# Fitting a minibinder to an exposed strand of a HIT domain-containing protein

This site on a HIT domain-containing protein poses a mixed chemical problem. A strand edge offers backbone hydrogen bonds, hydrophobic side chains lie beside it, and charged groups line the rim. A binder has to cover the greasy surface without stranding polar groups away from water. The structures and binding effects below are all computed, and only experiments could confirm them.

Target sequence: MIEWKIILDNRGLSMSNCKFCQIVNREIPSWIIYENEKVICFLPEKLEVYGHTIVAPKQHYVDLYDVPDGILCELIKVSKKLTMSYKEKINATGMNVMLASGVDAQQSVFHFHIHLLPRFKDDKLNTWPTLPKVMIDKDEVLQKLKLD

Starting binder: SRRERERREEEELAKVRRRMARKMVRTFRREIKLLESVSAERDPKTGKWIVTVKMEPSEIRKLMRLYREFKREYAREMARVRERFARQ

Co-folded model of the target and the binder:
């Protein structure tokens, strides 16, 4: 079960118990790396990977299905900006740019965000595990998925 | 007077908040299948309304679609009140 609190005031509707929204509104302590009008970037509460960064919209959207295209473009541009910066500032030699949309993709915070995971030579982090073998008919999959 | 117009405007805005909060509760009860609870309460200190929803995460996109619809409706209703009291 997840609890949501929706506030109705003279400014409009808002979500009051989202930790990312609380960071945007400066309601809880945070470690903000960068922000602009639409985007905020901060360190996660549990910093287990050196330079792990959250890139999030200031407005509350849930997942990839919910976020407007214009906001998504701004998030990707900022993610690129940080990727270039971390190459210089912390000598990162790679970057995983990851997101999860939906509980079945293991999304646990329902405020859309992108994870930046800086990579370093021999860092032992496995972000591409061996996937299970399945029998897949490529022609059938293509027929179902082709756009047009 | 300006104070009287502001007082009447705030009274109408408060009515919009109450009505919308109640409509949200009714709608969430109707539309969300895996709902543990939903309630609405007014904060007496600020006059804000708080709608609290407890539900299974599997229906989060339905909640968010309804939330966005309410956000637009609420903005329209608030704008109508403000236009009615706007100075000429």

The binder's second strand pairs with target I2, W4, I6 and L8, while its two helices cover the neighbouring side chains. Each design is built from and compared with the reference, meaning the best binder so far.

## 1. T52->S + I60->F

Binder T52, on strand 2, touches target E3 and hydrogen-bonds to K5. Binder I60, on helix 2, rests against target W4, V62 and F110. The pair is predicted to leave binding about the same, so the start remains the reference. S52 loses the hydrogen bond while F60 also reaches target I2, so the effects may be small or may cancel.

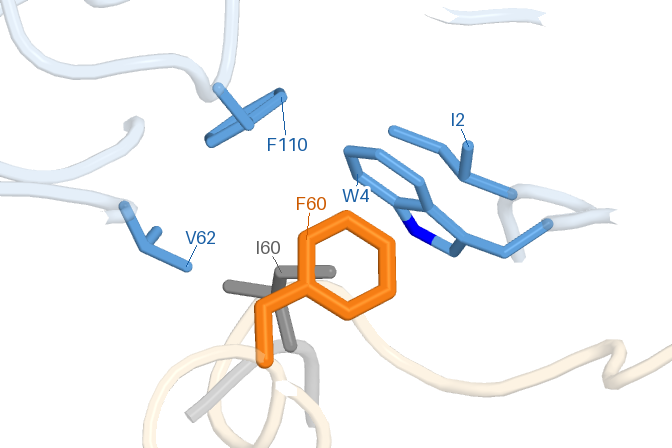
Binder I60->F, with the old side chain in gray, the new one in orange, and target I2, W4, V62 and F110 in blue. Here and below, any dashes link polar atoms that lie close in one sampled model; a bond that most other predictions lack is treated as absent in the text.

## 2. I50->E

Binder I50, on strand 2, only grazes target K5, I6 and I7. Expected affinity hardly moves, and the substitution is not kept. E50 lies against target K5 and I7, but binder T52 loses its hydrogen bond to that lysine, possibly an even trade.

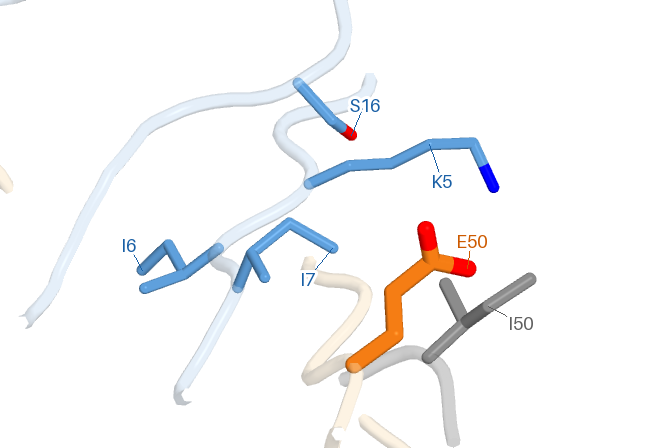
Binder I50->E beside target K5, I6, I7 and S16.

## 3. F70->L

Binder F70, on helix 2, has only glancing contact with target L13. Predicted binding is essentially unchanged, and the reference stands. Leucine is just as peripheral, suggesting that the ring contributes little here.

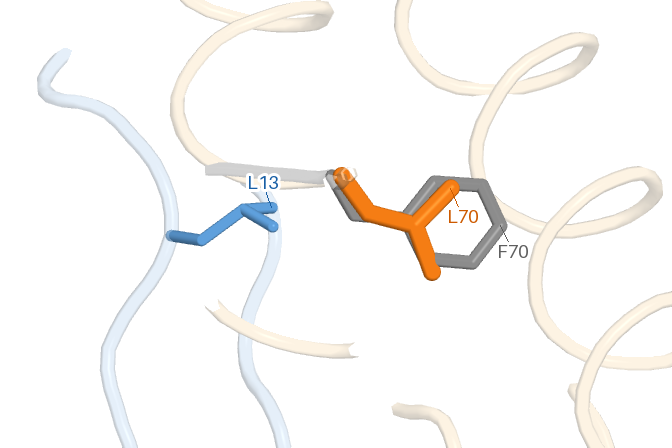
Binder F70->L near target L13.

## 4. I50->E + R61->Y

The substitution at lightly engaged I50 returns alongside one at binder R61, which sits on helix 2, touches target Y65 and forms a salt bridge with D63. Together they are predicted to strengthen binding, and both enter the reference.

E50 now forms a salt bridge with target K5. Binder Y61 hydrogen-bonds to target D63 and lies against Y65 and D66. Since E50 alone changes little, the gain probably involves the tyrosine, which offers both a broad ring and a polar tip, though it may depend on the combination.

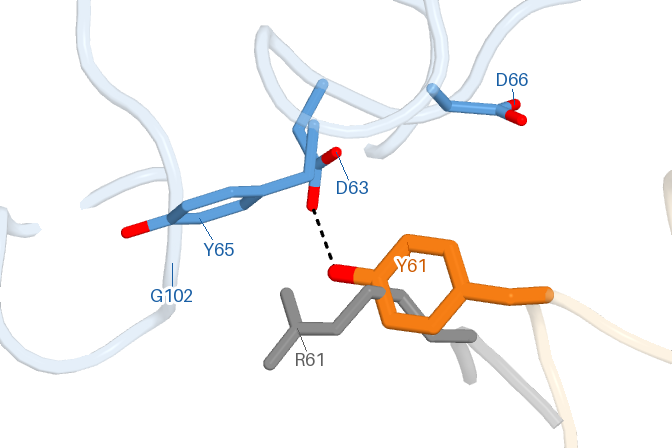
Binder R61->Y among target D63, Y65, D66 and G102.

## 5. R17->E + I60->F + K71->R

Binder R17, on helix 1, touches target D9 and hydrogen-bonds to N10. On helix 2, I60 meets target W4 and V62, and K71 meets target L13. This design is predicted to weaken binding sharply and is dropped.

R71 gains a salt bridge to target D66, but the hydrogen bonds from binder positions 17 and 61 disappear. Placing E17 beside acidic target D9 may cause repulsion, although the three effects cannot be separated.

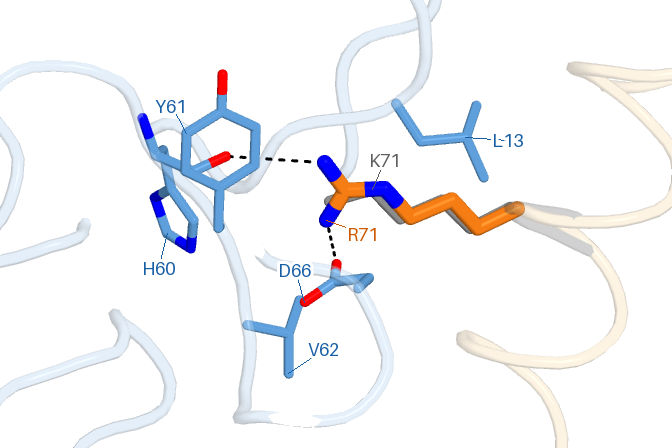
Binder K71->R near target L13, H60 and D66, with the old binder laid onto the new pose.

## 6. M64->A

Binder M64 extends from helix 2 to target M15, H60 and V62. Alanine is expected to enhance affinity and is carried forward.

A64 touches target W4 instead, while binder M55 gains side-chain contact with target I2, and binder I60 with target I2 and F110. A small residue probably lets the helix settle more comfortably, so removing atoms can improve the packing of neighbours.

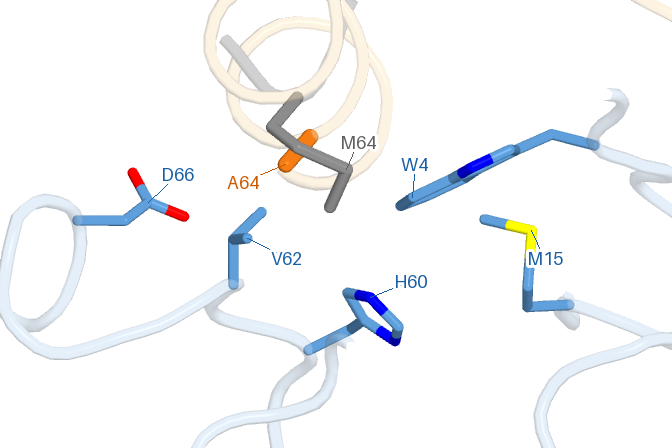
Binder M64->A with target W4, M15, H60 and V62.

## 7. I60->V + Y61->F + A64->Q

Binder I60 contacts target I2, W4, V62 and F110, binder Y61 hydrogen-bonds to target D63, and binder A64 touches target W4. The combination is predicted to impair binding severely, so the reference stays.

V60 barely reaches target W4, and both F61 and Q64 now meet target F110. Phenylalanine cannot make the hydrogen bond, and binder Y67 and R68 each lose one to the target backbone. Helix 2 appears to sit differently, with no single substitution clearly responsible.

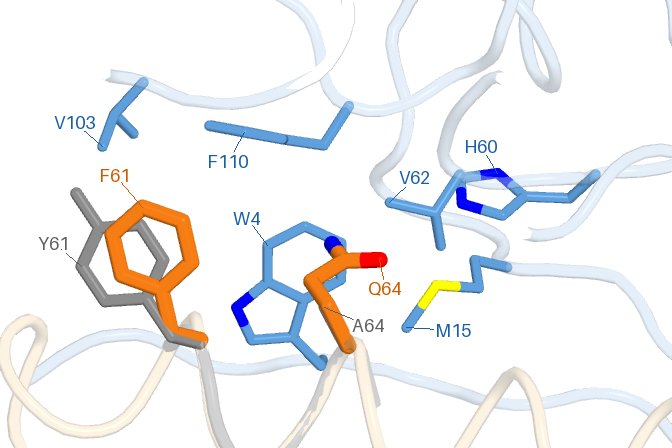
Binder Y61->F + A64->Q near target W4, V62, V103 and F110, with the old binder laid onto the new pose.

## 8. M24->R + I60->M + K71->I

Binder M24, on helix 1, covers target I6, L8 and L13. Binder I60 occupies the patch around target W4, and K71 leans on target L13. Expected affinity falls steeply, and none is kept. The binder cannot be placed reliably, so its new contacts are unknown. Burying arginine's charge among hydrophobic residues is one plausible cause.

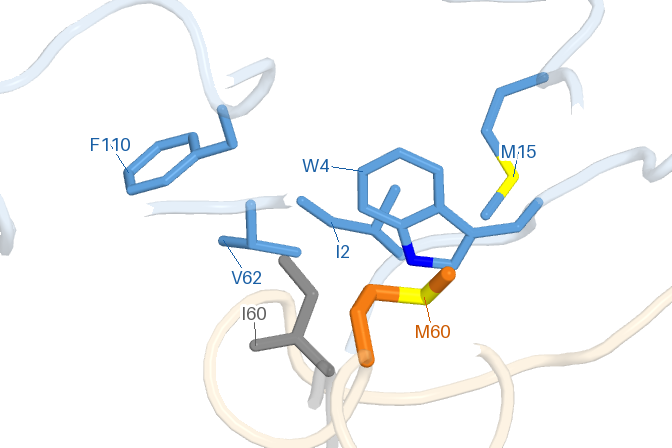
Binder I60->M with target I2, W4, V62 and F110.

## 9. A64->Y + Y67->M + F70->W

Along helix 2, A64 touches target W4 and F70 grazes target L13. Binder Y67 spans target I6, L13, S14, M15 and H60, hydrogen-bonding to the backbones of L13 and M15. The design is predicted to diminish binding greatly and is discarded.

Y64 reaches target V62 and F110, and W70 reaches target L8 and L13. However, M67 loses the hydrogen bonds, and binder M20 and A21 leave target L8. The added bulk may displace helix 1, costing more than the new contacts provide.

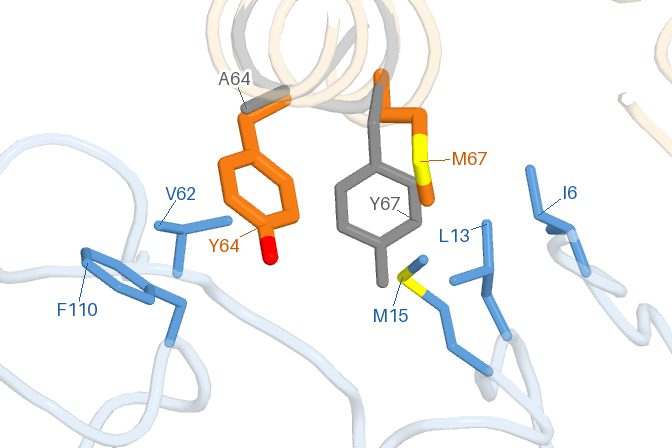
Binder A64->Y + Y67->M near target I6, L13, M15, V62 and F110, with the old binder laid onto the new pose.

## 10. R17->A + R68->E + Y74->T

Binder R17 hydrogen-bonds to target N10. On helix 2, R68 pairs with target D66, while Y74 covers target L8, G12 and L13 and hydrogen-bonds to the D9 backbone. These substitutions are expected to reduce affinity drastically and are not retained.

No dependable bound arrangement emerges. Reversing the charge facing target D66 and shortening the other two side chains could each contribute.

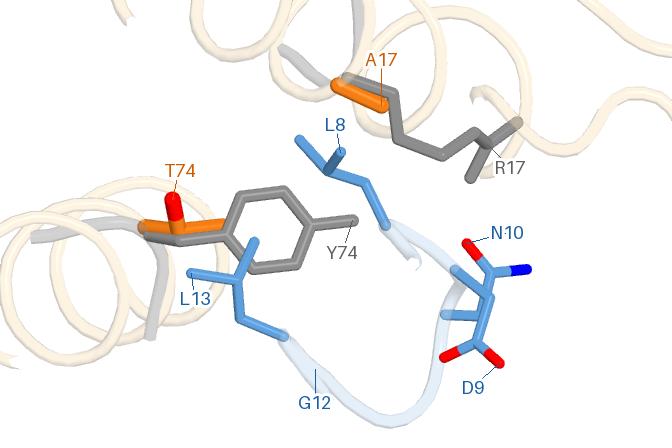
Binder R17->A + Y74->T near target L8, D9, N10 and L13, with the variant laid onto the reference pose.

## 11. V51->A + V53->A + Y74->Q

Binder V51 and V53 make backbone hydrogen bonds with target I6 and W4, respectively, and binder Y74 covers target L8 and L13. A large loss of binding is predicted, leaving the reference in place.

The modelled complex is too uncertain to read. Alanine retains the backbone groups but favors strands less than valine does, so a less stable strand may compound the loss of the aromatic ring.

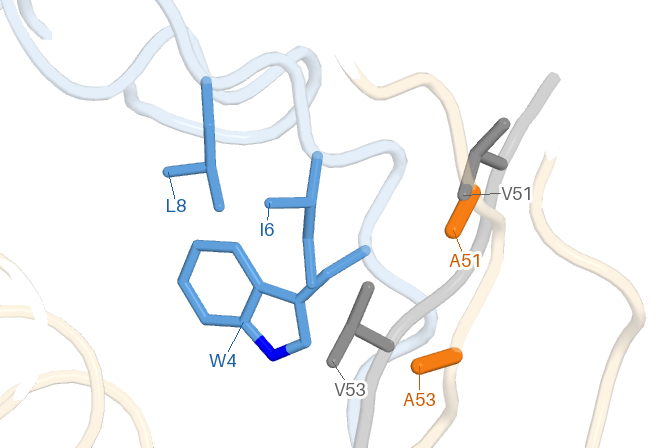
Binder V51->A + V53->A opposite target W4, I6 and L8.

## 12. M24->D

Binder M24 sits against target I6, L8 and L13. This substitution alone is predicted to weaken binding severely and is rejected. Although no trustworthy pose results, the likely explanation is that a short, charged side chain pays heavily for leaving water and cannot replace methionine's packing. That also fits design 8, which puts the opposite charge here.

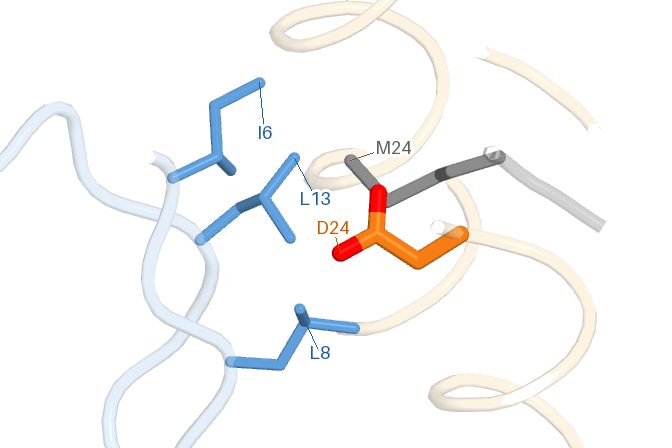
Binder M24->D beside target I6, L8 and L13, with the variant laid onto the reference pose.

## 13. R17->F

Binder R17 lies against target D9 and donates a hydrogen bond to N10. Phenylalanine is predicted to impair binding, so arginine stays. The ring touches both target residues but has no donor, and binder E10 also loses its hydrogen bond to target N10. This turn seems to prefer a polar partner.

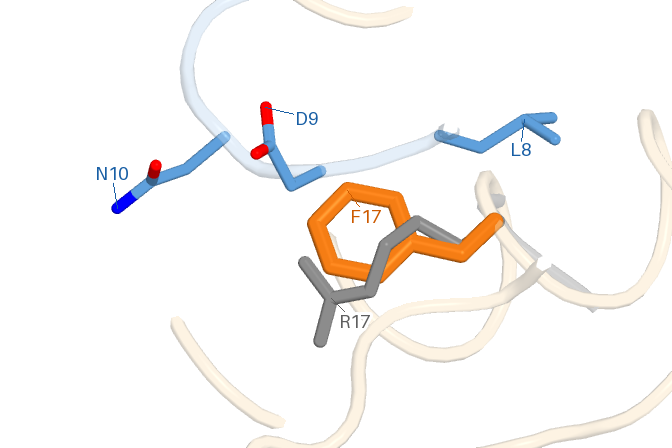
Binder R17->F near target L8, D9 and N10, with the old binder laid onto the new pose.

## 14. F28->P + E56->G + Y74->R

Binder F28, on helix 1, touches target I6, loop residue E56 touches target M1, and Y74 covers target L8, G12 and L13. The set is expected to reduce affinity greatly and is dropped.

The binder's placement is unresolved. Proline may disrupt the helix, glycine may loosen the loop, and arginine may be a poor cover for the leucines.

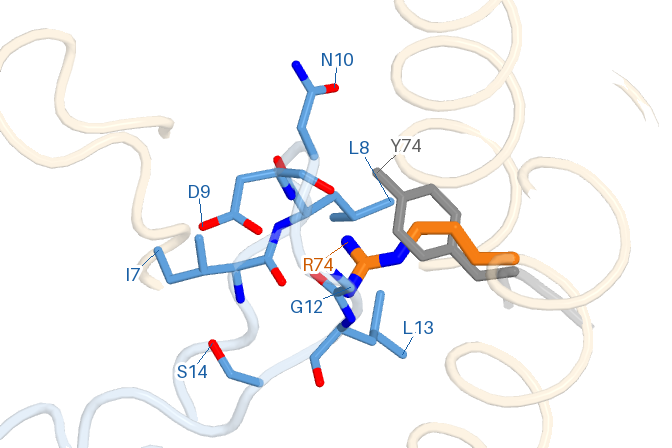
Binder Y74->R near target L8, D9, G12 and L13, with the variant laid onto the reference pose.

## 15. R18->Q + M55->F + Y61->R

Binder R18, on helix 1, has no lasting target contact. M55, on strand 2, meets target I2 through both backbone and side chain, and binder Y61 contacts target V62, D63, Y65 and D66. The design is predicted to boost binding and becomes the reference.

F55 keeps its contacts and adds target W4, which binder V53 now also touches. R61 restores the salt bridge to target D63, while Q18 stays uninvolved. Better packing around the tryptophan is a reasonable explanation, but no design isolates it.

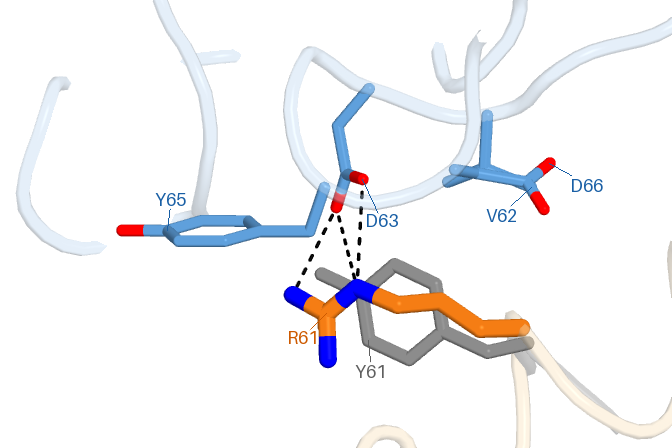
Binder Y61->R among target V62, D63, Y65 and D66.

## 16. K48->E + E50->M + R68->K

On strand 2, binder K48 touches target D9, and E50 touches target K5 and I7. Binder R68 engages target D66, Y61 and the H60 backbone. The substitutions are predicted to diminish binding and are not kept.

E48 puts a negative charge near target D9, while M50 keeps the same neighbours. K68 retains only the salt bridge to target D66. Repulsion and the lost arginine contacts may both matter.

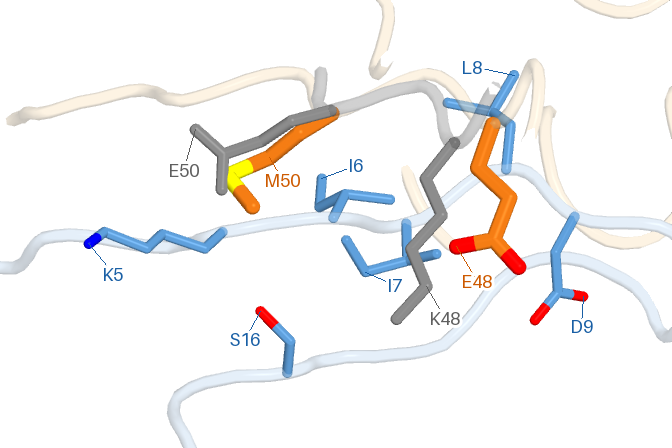
Binder K48->E + E50->M alongside target K5, I7 and D9.

## 17. K54->G

Binder K54, on strand 2, rests against target E3. Glycine is predicted to leave binding roughly unchanged, and the reference keeps lysine. G54 only brushes target M1, I2 and E3, suggesting that the lysine's contact is worth little.

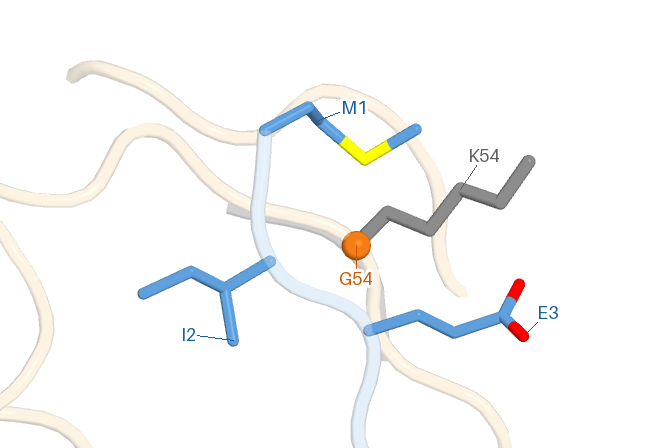
Binder K54->G opposite target M1, I2 and E3.

## What this target wants

Design 15 is the best overall and is predicted to bind far more strongly than the start. It carries R18->Q + I50->E + M55->F + M64->A, with position 61 back at arginine.

Final binder: SRRERERREEEELAKVRQRMARKMVRTFRREIKLLESVSAERDPKTGKWEVTVKFEPSEIRKLARLYREFKREYAREMARVRERFARQ

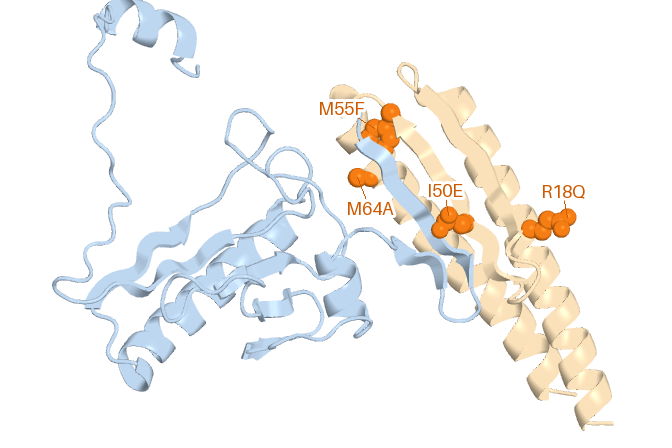
The final complex, with the target in pale blue, the binder in pale orange, and side chains that differ from the start as orange spheres.

The predictions favor a binder strand paired through W49, V51, V53 and F55, with hydrophobic cover beside it. Binder M24 supplies nonpolar packing over target I6, L8 and L13, while binder F55, I60 and a small residue at 64 fit around target W4. Binder Y67 and Y74 combine ring packing with hydrogen bonds to the target backbone, though neither is varied alone.

At the rim, the predictions favor hydrogen-bond donors: arginine at binder 17 for target N10, arginine or tyrosine at 61 for target D63, and arginine at 68 for target D66. Binder positions 54 and 70 appear more tolerant.

The clearest things to avoid are aspartate at binder 24 and phenylalanine at 17. The combined substitutions also argue, less directly, against bulk at 64, acids facing target D9 or D66, and residues that undermine the binder's strand or helices.